The target is the bacterial HTH-type transcriptional regulator AdhR.

Target sequence: MNYSISQFAQLTGFTIYTLRYYEKEGILKSSRQANNHRYYSEDDIEWVKFITRLKETGMPLKKIKEYAALRNIGTSTSFERMNLLTEHYANLEKQILSLNEHLSNLKLKIQHYQEQLKMNTN

Starting minibinder sequence: GPLERRLERLKGRARRRRRAYKRALREHYAAGGKDPETERRALRAAEEYLQALRDASRVARAILASQ

A model of the two together, with the target as the first chain:
């Protein structure tokens, strides 16, 4: 199934501006029909969704562009692409660890005030 | 307490596993970046590193739940 840029934007939830920006940066590639209109495939939808998840979870644009360039080379770069995702996963897991520690400290502080307020009202 | 000491040990393990993973990557690329054996070692080191991070996160969540 092939999609126009407008249909692609509707299906992915992105603005046409964002999609053209991705093309400019080398993250997304489009094909041209005989009438010179851009078209996109189902695989392009899944690709953009994946890249967006990486972006939304804080992967730097530089690394996303590196990943896209490697993908365009083909399966010979699978190991390098896995390494980029390994680093991103590790960064996310370290963030989760840090947030849990912050929540523990915040919870103790809230408990402190709760105990103080109980003593003041009695 | 015991859980907090376990968390610190697991964070130390994660740091060591990260260094081992980075070393395995360097060895793979020093071997030309195509050697199947160094690739397998790097893949195993990556998995062990990510698992160590997950283990530390699990204990951090247990500390939070125990409060």
């Amino acid at each position: 199934m092939n999609y126009s840029i407008s249909q692609f934007a509707q299906l992915t939830g992105f603005t046409i501006y964002t999609l053209r920006y991705y093309e400019k940066e080398g993250i997304l590639k489009s094909s041209r029909q005989a009438n010179n209109h851009r078209y996109y495939s189902e695989d392009d939808i899944e690709w953009v969704k994946f890249i967006t998840r990486l972006k939304e979870t804080g992967m730097p644009l530089k690394k996303i562009k590196e990943y896209a360039a490697l993908r365009n080379i083909g399966t010979s770069t699978s190991f390098e692409r896995m390494n980029l995702l390994t680093e991103h996963y590790a960064n996310l897991e370290k963030q989760i660890l840090s947030l849990n520690e912050h929540l523990s400290n915040l919870k103790l502080k809230i408990q402190h005030y709760q105990e103080q307020l109980k003593m003041n009202t009695n | 307490g015991p859980l907090e000491r376990r968390l610190e040990r697991l964070k130390g393990r994660a740091r060591r596993r990260r260094r081992a993973y980075k070393r395995a990557l360097r060895e793979h690329y020093a071997a030309g970046g195509k050697d199947p054996e160094t690739e397998r070692r790097a893949l195993r080191a990556a998995e062990e590193y990510l698992q160590a991070l997950r283990d530390a996160s699990r204990v951090a969540r247990a500390i939070l739940a125990s409060q």

All structures and binding outcomes here are computed predictions, and none has been measured.

The first trial, L7I/L53F, is predicted to weaken binding, so the start remains the best design so far. In that design, binder Leu7 rests against target Glu101, while Leu53, on the binder's second helix, nestles among target Ala90, Glu93 and Lys94. A phenylalanine ring may be too bulky there, but the variant has no reliable bound model, and either swap could be responsible.

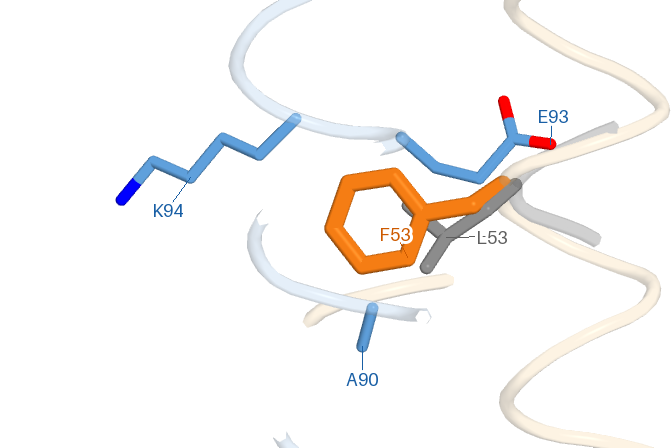
L53F beside target Ala90, Glu93 and Lys94, with the old side chain in gray, the new one in orange and target residues in blue. Dashes in these pictures mark polar contacts in a single prediction; the description keeps to bonds found in a majority of the models.

The calculation also disfavors L25E/R61A. Leu25, on the binder's first helix, lies against target Phe79, whereas binder Arg61 only grazes target Asn100. The new contacts are uncertain, though a charged glutamate seems a poor substitute for leucine beside a hydrophobic ring.

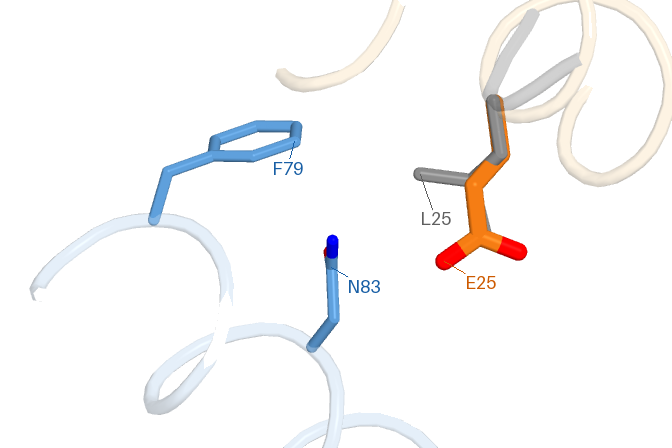
L25E overlaid on the earlier design's pose, with target Phe79 and Asn83.

With L53F/L64Q, the design is predicted to bind more weakly. Binder Leu64 normally touches target Leu103, Ser104 and Lys107, and glutamine would bring a polar amide into that partly greasy patch. The variant cannot be placed with confidence, and with Phe53 also present, the glutamine's own effect is unclear.

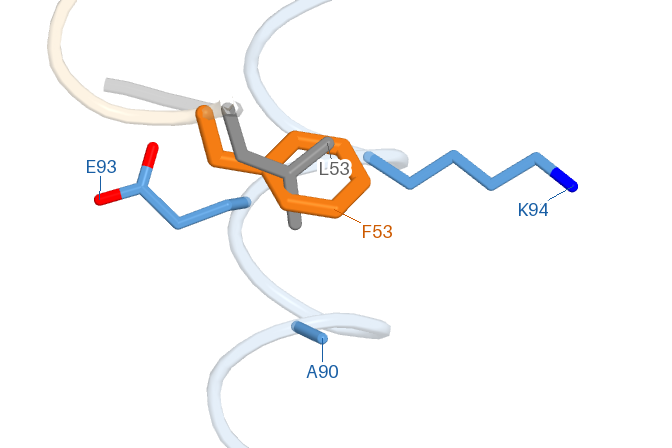
L53F with target Ala90, Glu93 and Lys94.

L50T/S57V is disfavored as well. In the start, binder Leu50 spans target Thr86, Tyr89 and Ala90, and binder Ser57 hydrogen-bonds to target Glu93. Threonine offers less nonpolar surface, and valine has no hydroxyl to make that bond. Either loss could matter, though there is no dependable structure to check.

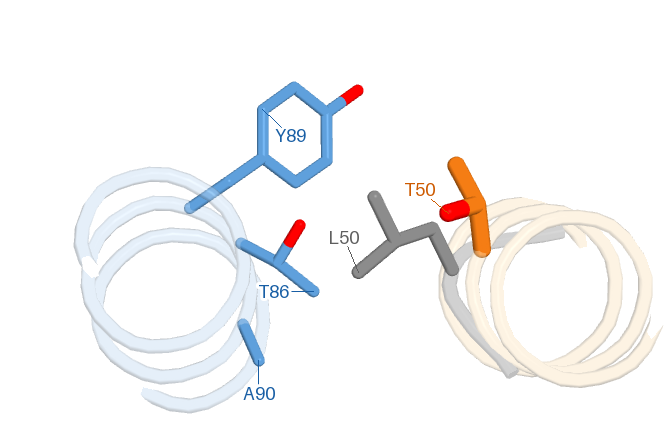
L50T overlaid on the earlier design's pose, with target Thr86, Tyr89 and Ala90.

L53N/I63Q is predicted to weaken binding greatly. Binder Ile63 only brushes target Ser104, so suspicion falls first on position 53, where a short, polar asparagine replaces a well-packed leucine. Asparagine is also less comfortable in a helix. Still, the bound arrangement is unresolved, and Gln63 may contribute.

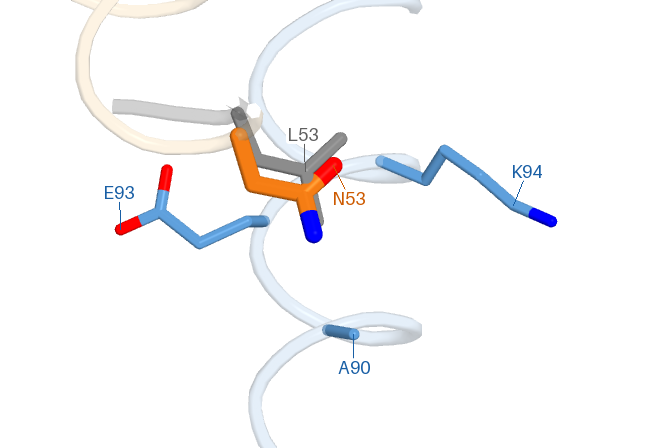
L53N beside target Ala90, Glu93 and Lys94.

L43F/L50V leaves predicted binding about the same and is not carried forward. Binder Leu43 touches target Phe79 and Met82, while Phe43 keeps only Met82. Binder Val50 holds on to target Tyr89 but lets go of Thr86 and Ala90. Meanwhile, target Asn83 gains packing from binder Leu25 and loses its hydrogen bond with binder Tyr29. Both swaps preserve hydrophobic character, which may be why the pair is tolerated.

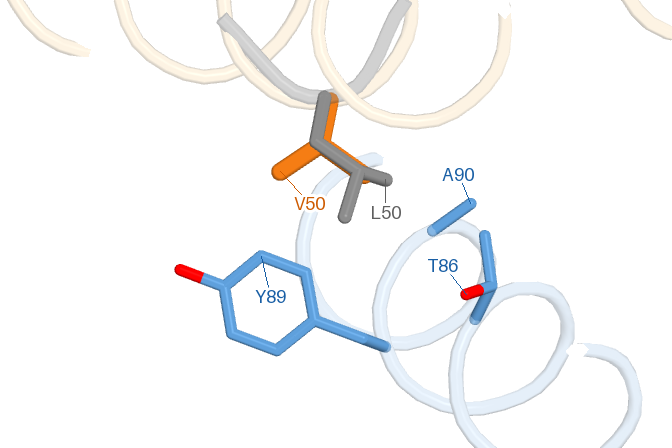
L50V with target Thr86, Tyr89 and Ala90.

For Y29H/L64H, the prediction is weaker binding. In the start, binder Tyr29 leans on target Phe79 as well as bonding to Asn83. Histidine has a shorter reach than tyrosine, and at binder position 64 it would set a polar ring beside target Leu103. Both explanations are tentative without a trustworthy model of the complex.

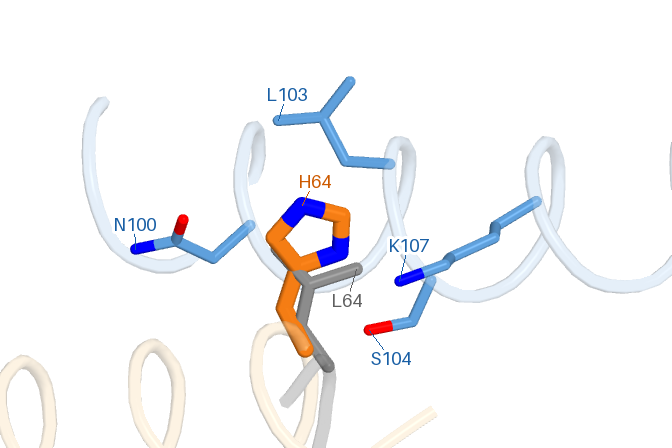
L64H near target Asn100, Leu103, Ser104 and Lys107.

L53I, on its own, is disfavored by the calculation. Isoleucine matches leucine in size and is similarly greasy, but it branches closer to the backbone. Although its placement is uncertain, the result suggests that the surface around target Ala90, Glu93 and Lys94 is sensitive to side-chain shape, and that being hydrophobic is not enough.

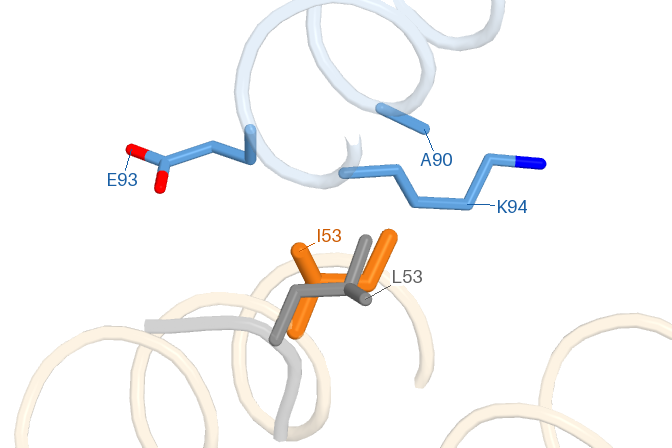
L53I among target Ala90, Glu93 and Lys94.

The I63Q/Q67F variant is predicted to bind far more weakly. Gln67, the binder's terminal residue, lies along target Ser104, Lys107 and Leu108, and its backbone hydrogen-bonds to Lys107. A rigid ring may fit there less well than a flexible amide, though no reliable pose shows this. I63Q has now appeared in two large setbacks, so binder Ile63 could matter more than its light contact implies.

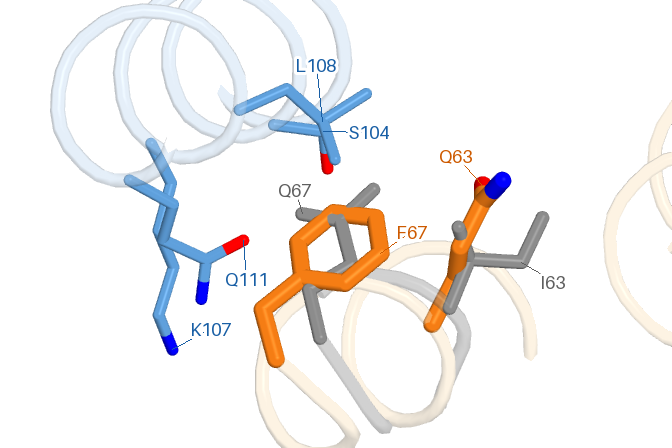
Q67F and I63Q with target Ser104, Lys107, Leu108 and Gln111.

R18E is predicted to strengthen binding, and it gives the best design so far. Arg18, on the binder's first helix, holds a positive charge close to target Lys94, which is also positive. Glu18 forms a salt bridge with that lysine instead. Binder Tyr49 also gains a hydrogen bond to Lys94, while binder Tyr29 loses its bond to target Asn83. Turning repulsion into attraction is the likeliest reason for the gain.

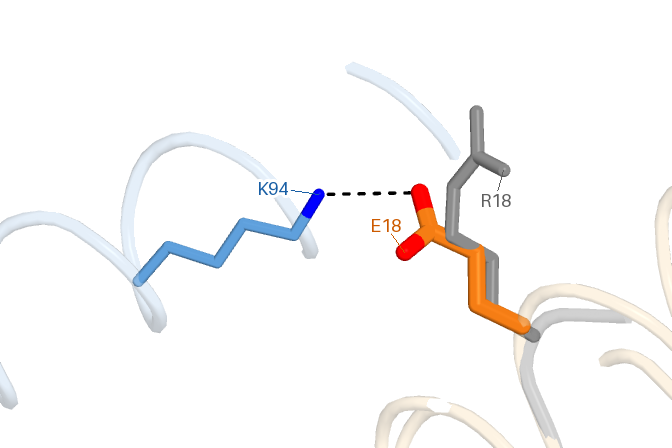
R18E next to target Lys94.

Adding L25V/L64V is favored by the calculation, and both swaps join Glu18 in the best design so far. Binder Val25 stays against target Phe79 but gives up the contact Leu25 has with Asn83. Where binder Leu64 now packs against target Leu103 and Lys107, Val64 meets Asn100, Leu103 and Ser104, keeping the backbone hydrogen bond to Lys107. Binder Gln67 also gains a hydrogen bond to target Ser104. A shorter side chain may let this end of the helix settle better, but neither swap is tested alone.

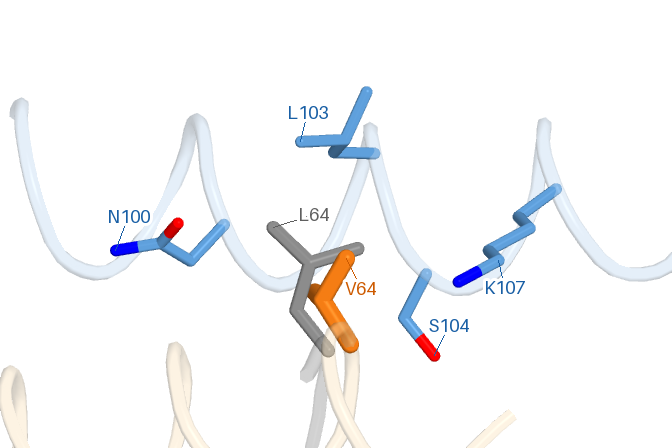
L64V with target Asn100, Leu103, Ser104 and Lys107.

Predicted binding falls sharply with L50Y. The new tyrosine hydrogen-bonds to target Thr86 and still packs against Thr86 and Tyr89, but it lacks leucine's contact with Ala90. Farther along the helix, binder Arg54 loses its hydrogen bond to target Tyr89 and binder Ala56 parts from target Leu97, which binder Lys11 now touches. The large ring seems to disturb its surroundings at a cost the new bond cannot repay.

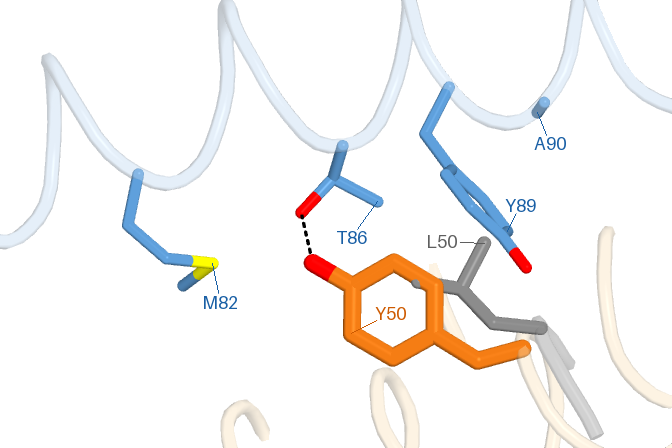
L50Y among target Met82, Thr86, Tyr89 and Ala90.

L53V/S57N is predicted to weaken binding. Binder Val53 reaches target Glu93 but, unlike leucine, misses Ala90. Binder Asn57 bonds to target Glu93 and Asn100 and touches Ile96, yet lacks serine's bond to the Glu93 backbone. Target Leu97 again trades binder Ala56 for Lys11. The added contacts apparently fail to make up for the close fit of leucine and serine.

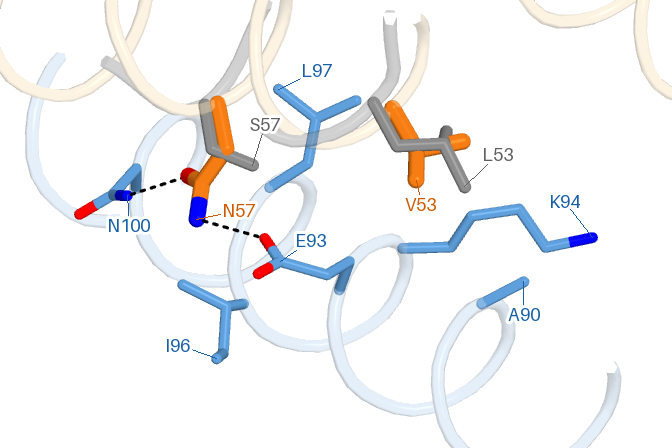
S57N and L53V with target Ala90, Glu93, Lys94, Ile96, Leu97 and Asn100.

The calculation strongly disfavors A42E/L50F. Binder Ala42 sits against target Phe79, where glutamate would add both bulk and charge. Phe50 brings another aromatic ring to the binder position where tyrosine fared badly. Crowding is plausible at either site, but the variant's contacts cannot be assigned with confidence.

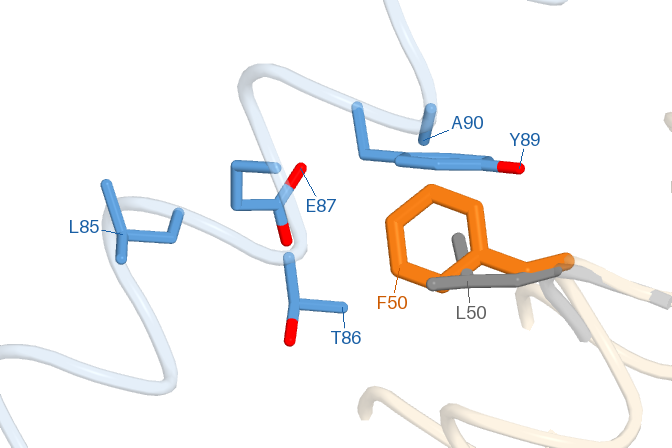
L50F overlaid on the earlier design's pose, with target Leu85, Thr86, Glu87, Tyr89 and Ala90.

E39I/V64D gives a design predicted to bind much more weakly. Binder Asp64 retains the backbone bond to target Lys107 but none of valine's packing, and binder Gln67 loses its bond to target Ser104 and its packing on Lys107. At the other end, target Phe79 loses touch with binder residues 39 and 43. Binder Tyr29 gains a hydrogen bond to target Glu80, but loosening at both ends probably outweighs it.

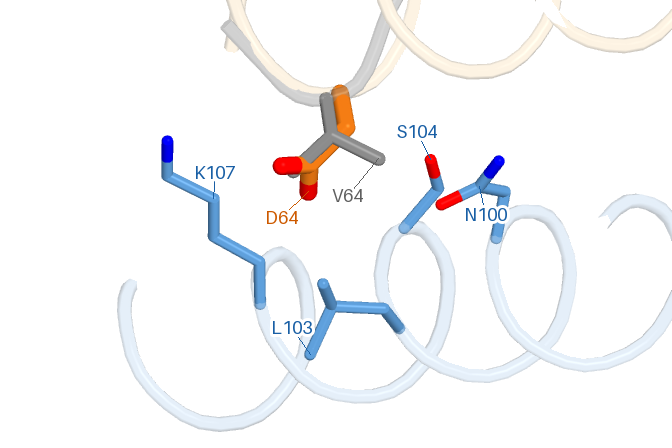
V64D beside target Asn100, Leu103, Ser104 and Lys107.

Y29M/Y49E is also heavily disfavored. In the best design so far, binder Tyr29 lies against target Phe79 and Glu80, and binder Tyr49 covers target Ala90. The swaps remove both rings and put a charge near alanine's methyl group. Lost packing is a reasonable guess, since the prediction does not settle on a bound arrangement.

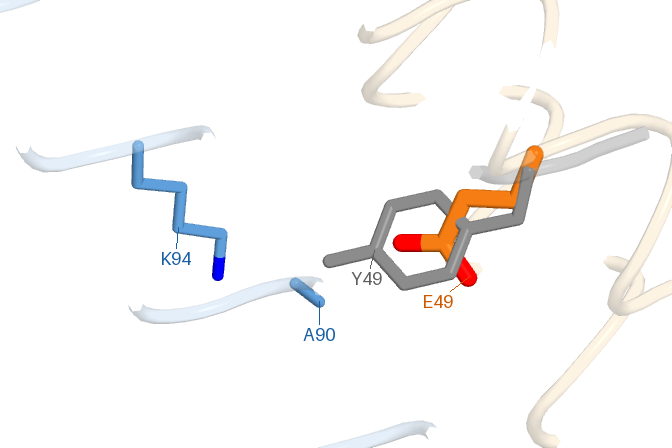
Y49E overlaid on the earlier design's pose, with target Ala90 and Lys94.

Much weaker binding is predicted for E18Y/R54L. A neutral tyrosine cannot reproduce binder Glu18's salt bridge to target Lys94. Binder Arg54 runs along target Tyr89 and Glu93 and hydrogen-bonds to Tyr89, a bond that leucine's side chain cannot make. Losing these polar links may explain the drop, though the new pose is uncertain.

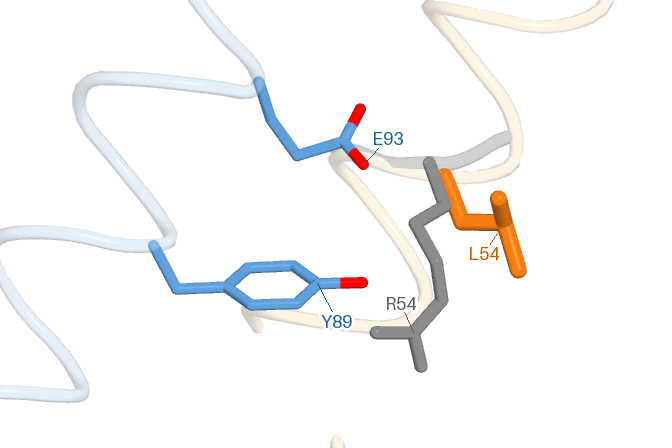
R54L overlaid on the earlier design's pose, with target Tyr89 and Glu93.

With A42G/A65D, the design is predicted to bind more tightly, and both swaps are kept. Binder Gly42 only skims target Phe79, where alanine packed against it, and binder Asp65 has no stable partner, where alanine just reached target Lys107. Binder Arg61 now packs against target Asn100, perhaps through a small shift of the helix, but the contacts do not clearly explain the improvement.

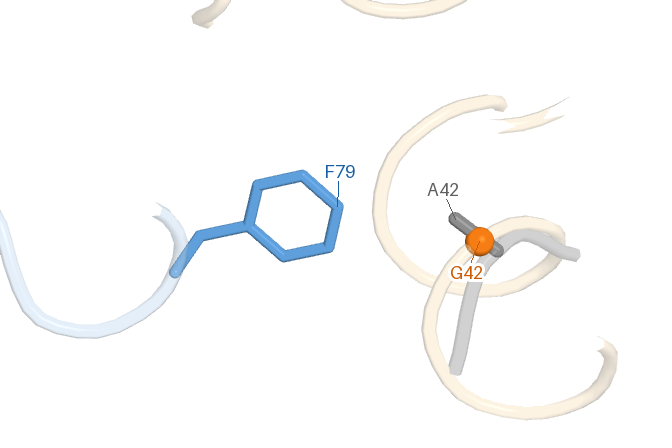
A42G next to target Phe79.

The best design overall carries R18E/L25V/A42G/L64V/A65D. It is predicted to bind far more tightly than the start, and its interface is modelled with confidence.

Final sequence: GPLERRLERLKGRARRRERAYKRAVREHYAAGGKDPETERRGLRAAEEYLQALRDASRVARAIVDSQ

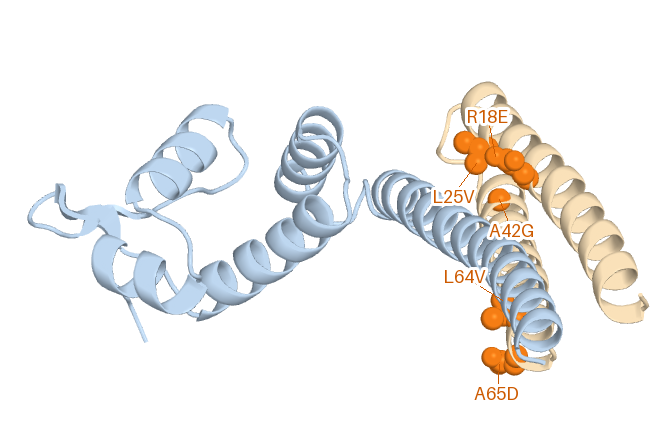
The whole final complex, with the target in pale blue, the binder in pale orange and side chains that differ from the start as orange spheres.

Against AdhR, the predictions favor a helical binder with closely fitting aliphatic side chains at its center. Leucine is preferred at binder position 53, against target Ala90 and Glu93, where even isoleucine falls short. Leucine also suits position 50, against target Thr86, Tyr89 and Ala90. Valine is tolerated there alongside L43F, but aromatic rings are best avoided at both 50 and 53.

Around that center, the calculations favor complementary charges and well-placed hydrogen bonds. The clearest case is glutamate at binder position 18, facing target Lys94. The best design also keeps salt bridges from binder Lys11 to target Glu101 and from binder Lys22 to target Glu87, though neither is tested. Binder Arg54 and Ser57, which bond to target Tyr89 and Glu93 respectively, look worth keeping, as does binder Tyr49 over target Ala90.

At the ends, the evidence comes from paired swaps. Near target Phe79, the favored designs keep binder Tyr29, a nonpolar residue at position 25 and a small one at 42. Near target Leu103 and Ser104, the best design uses binder Val64 and retains Ile63 and Gln67. The predictions argue against glutamate at binder positions 25, 42 and 49, a polar or charged side chain at 64, and a positive charge at 18.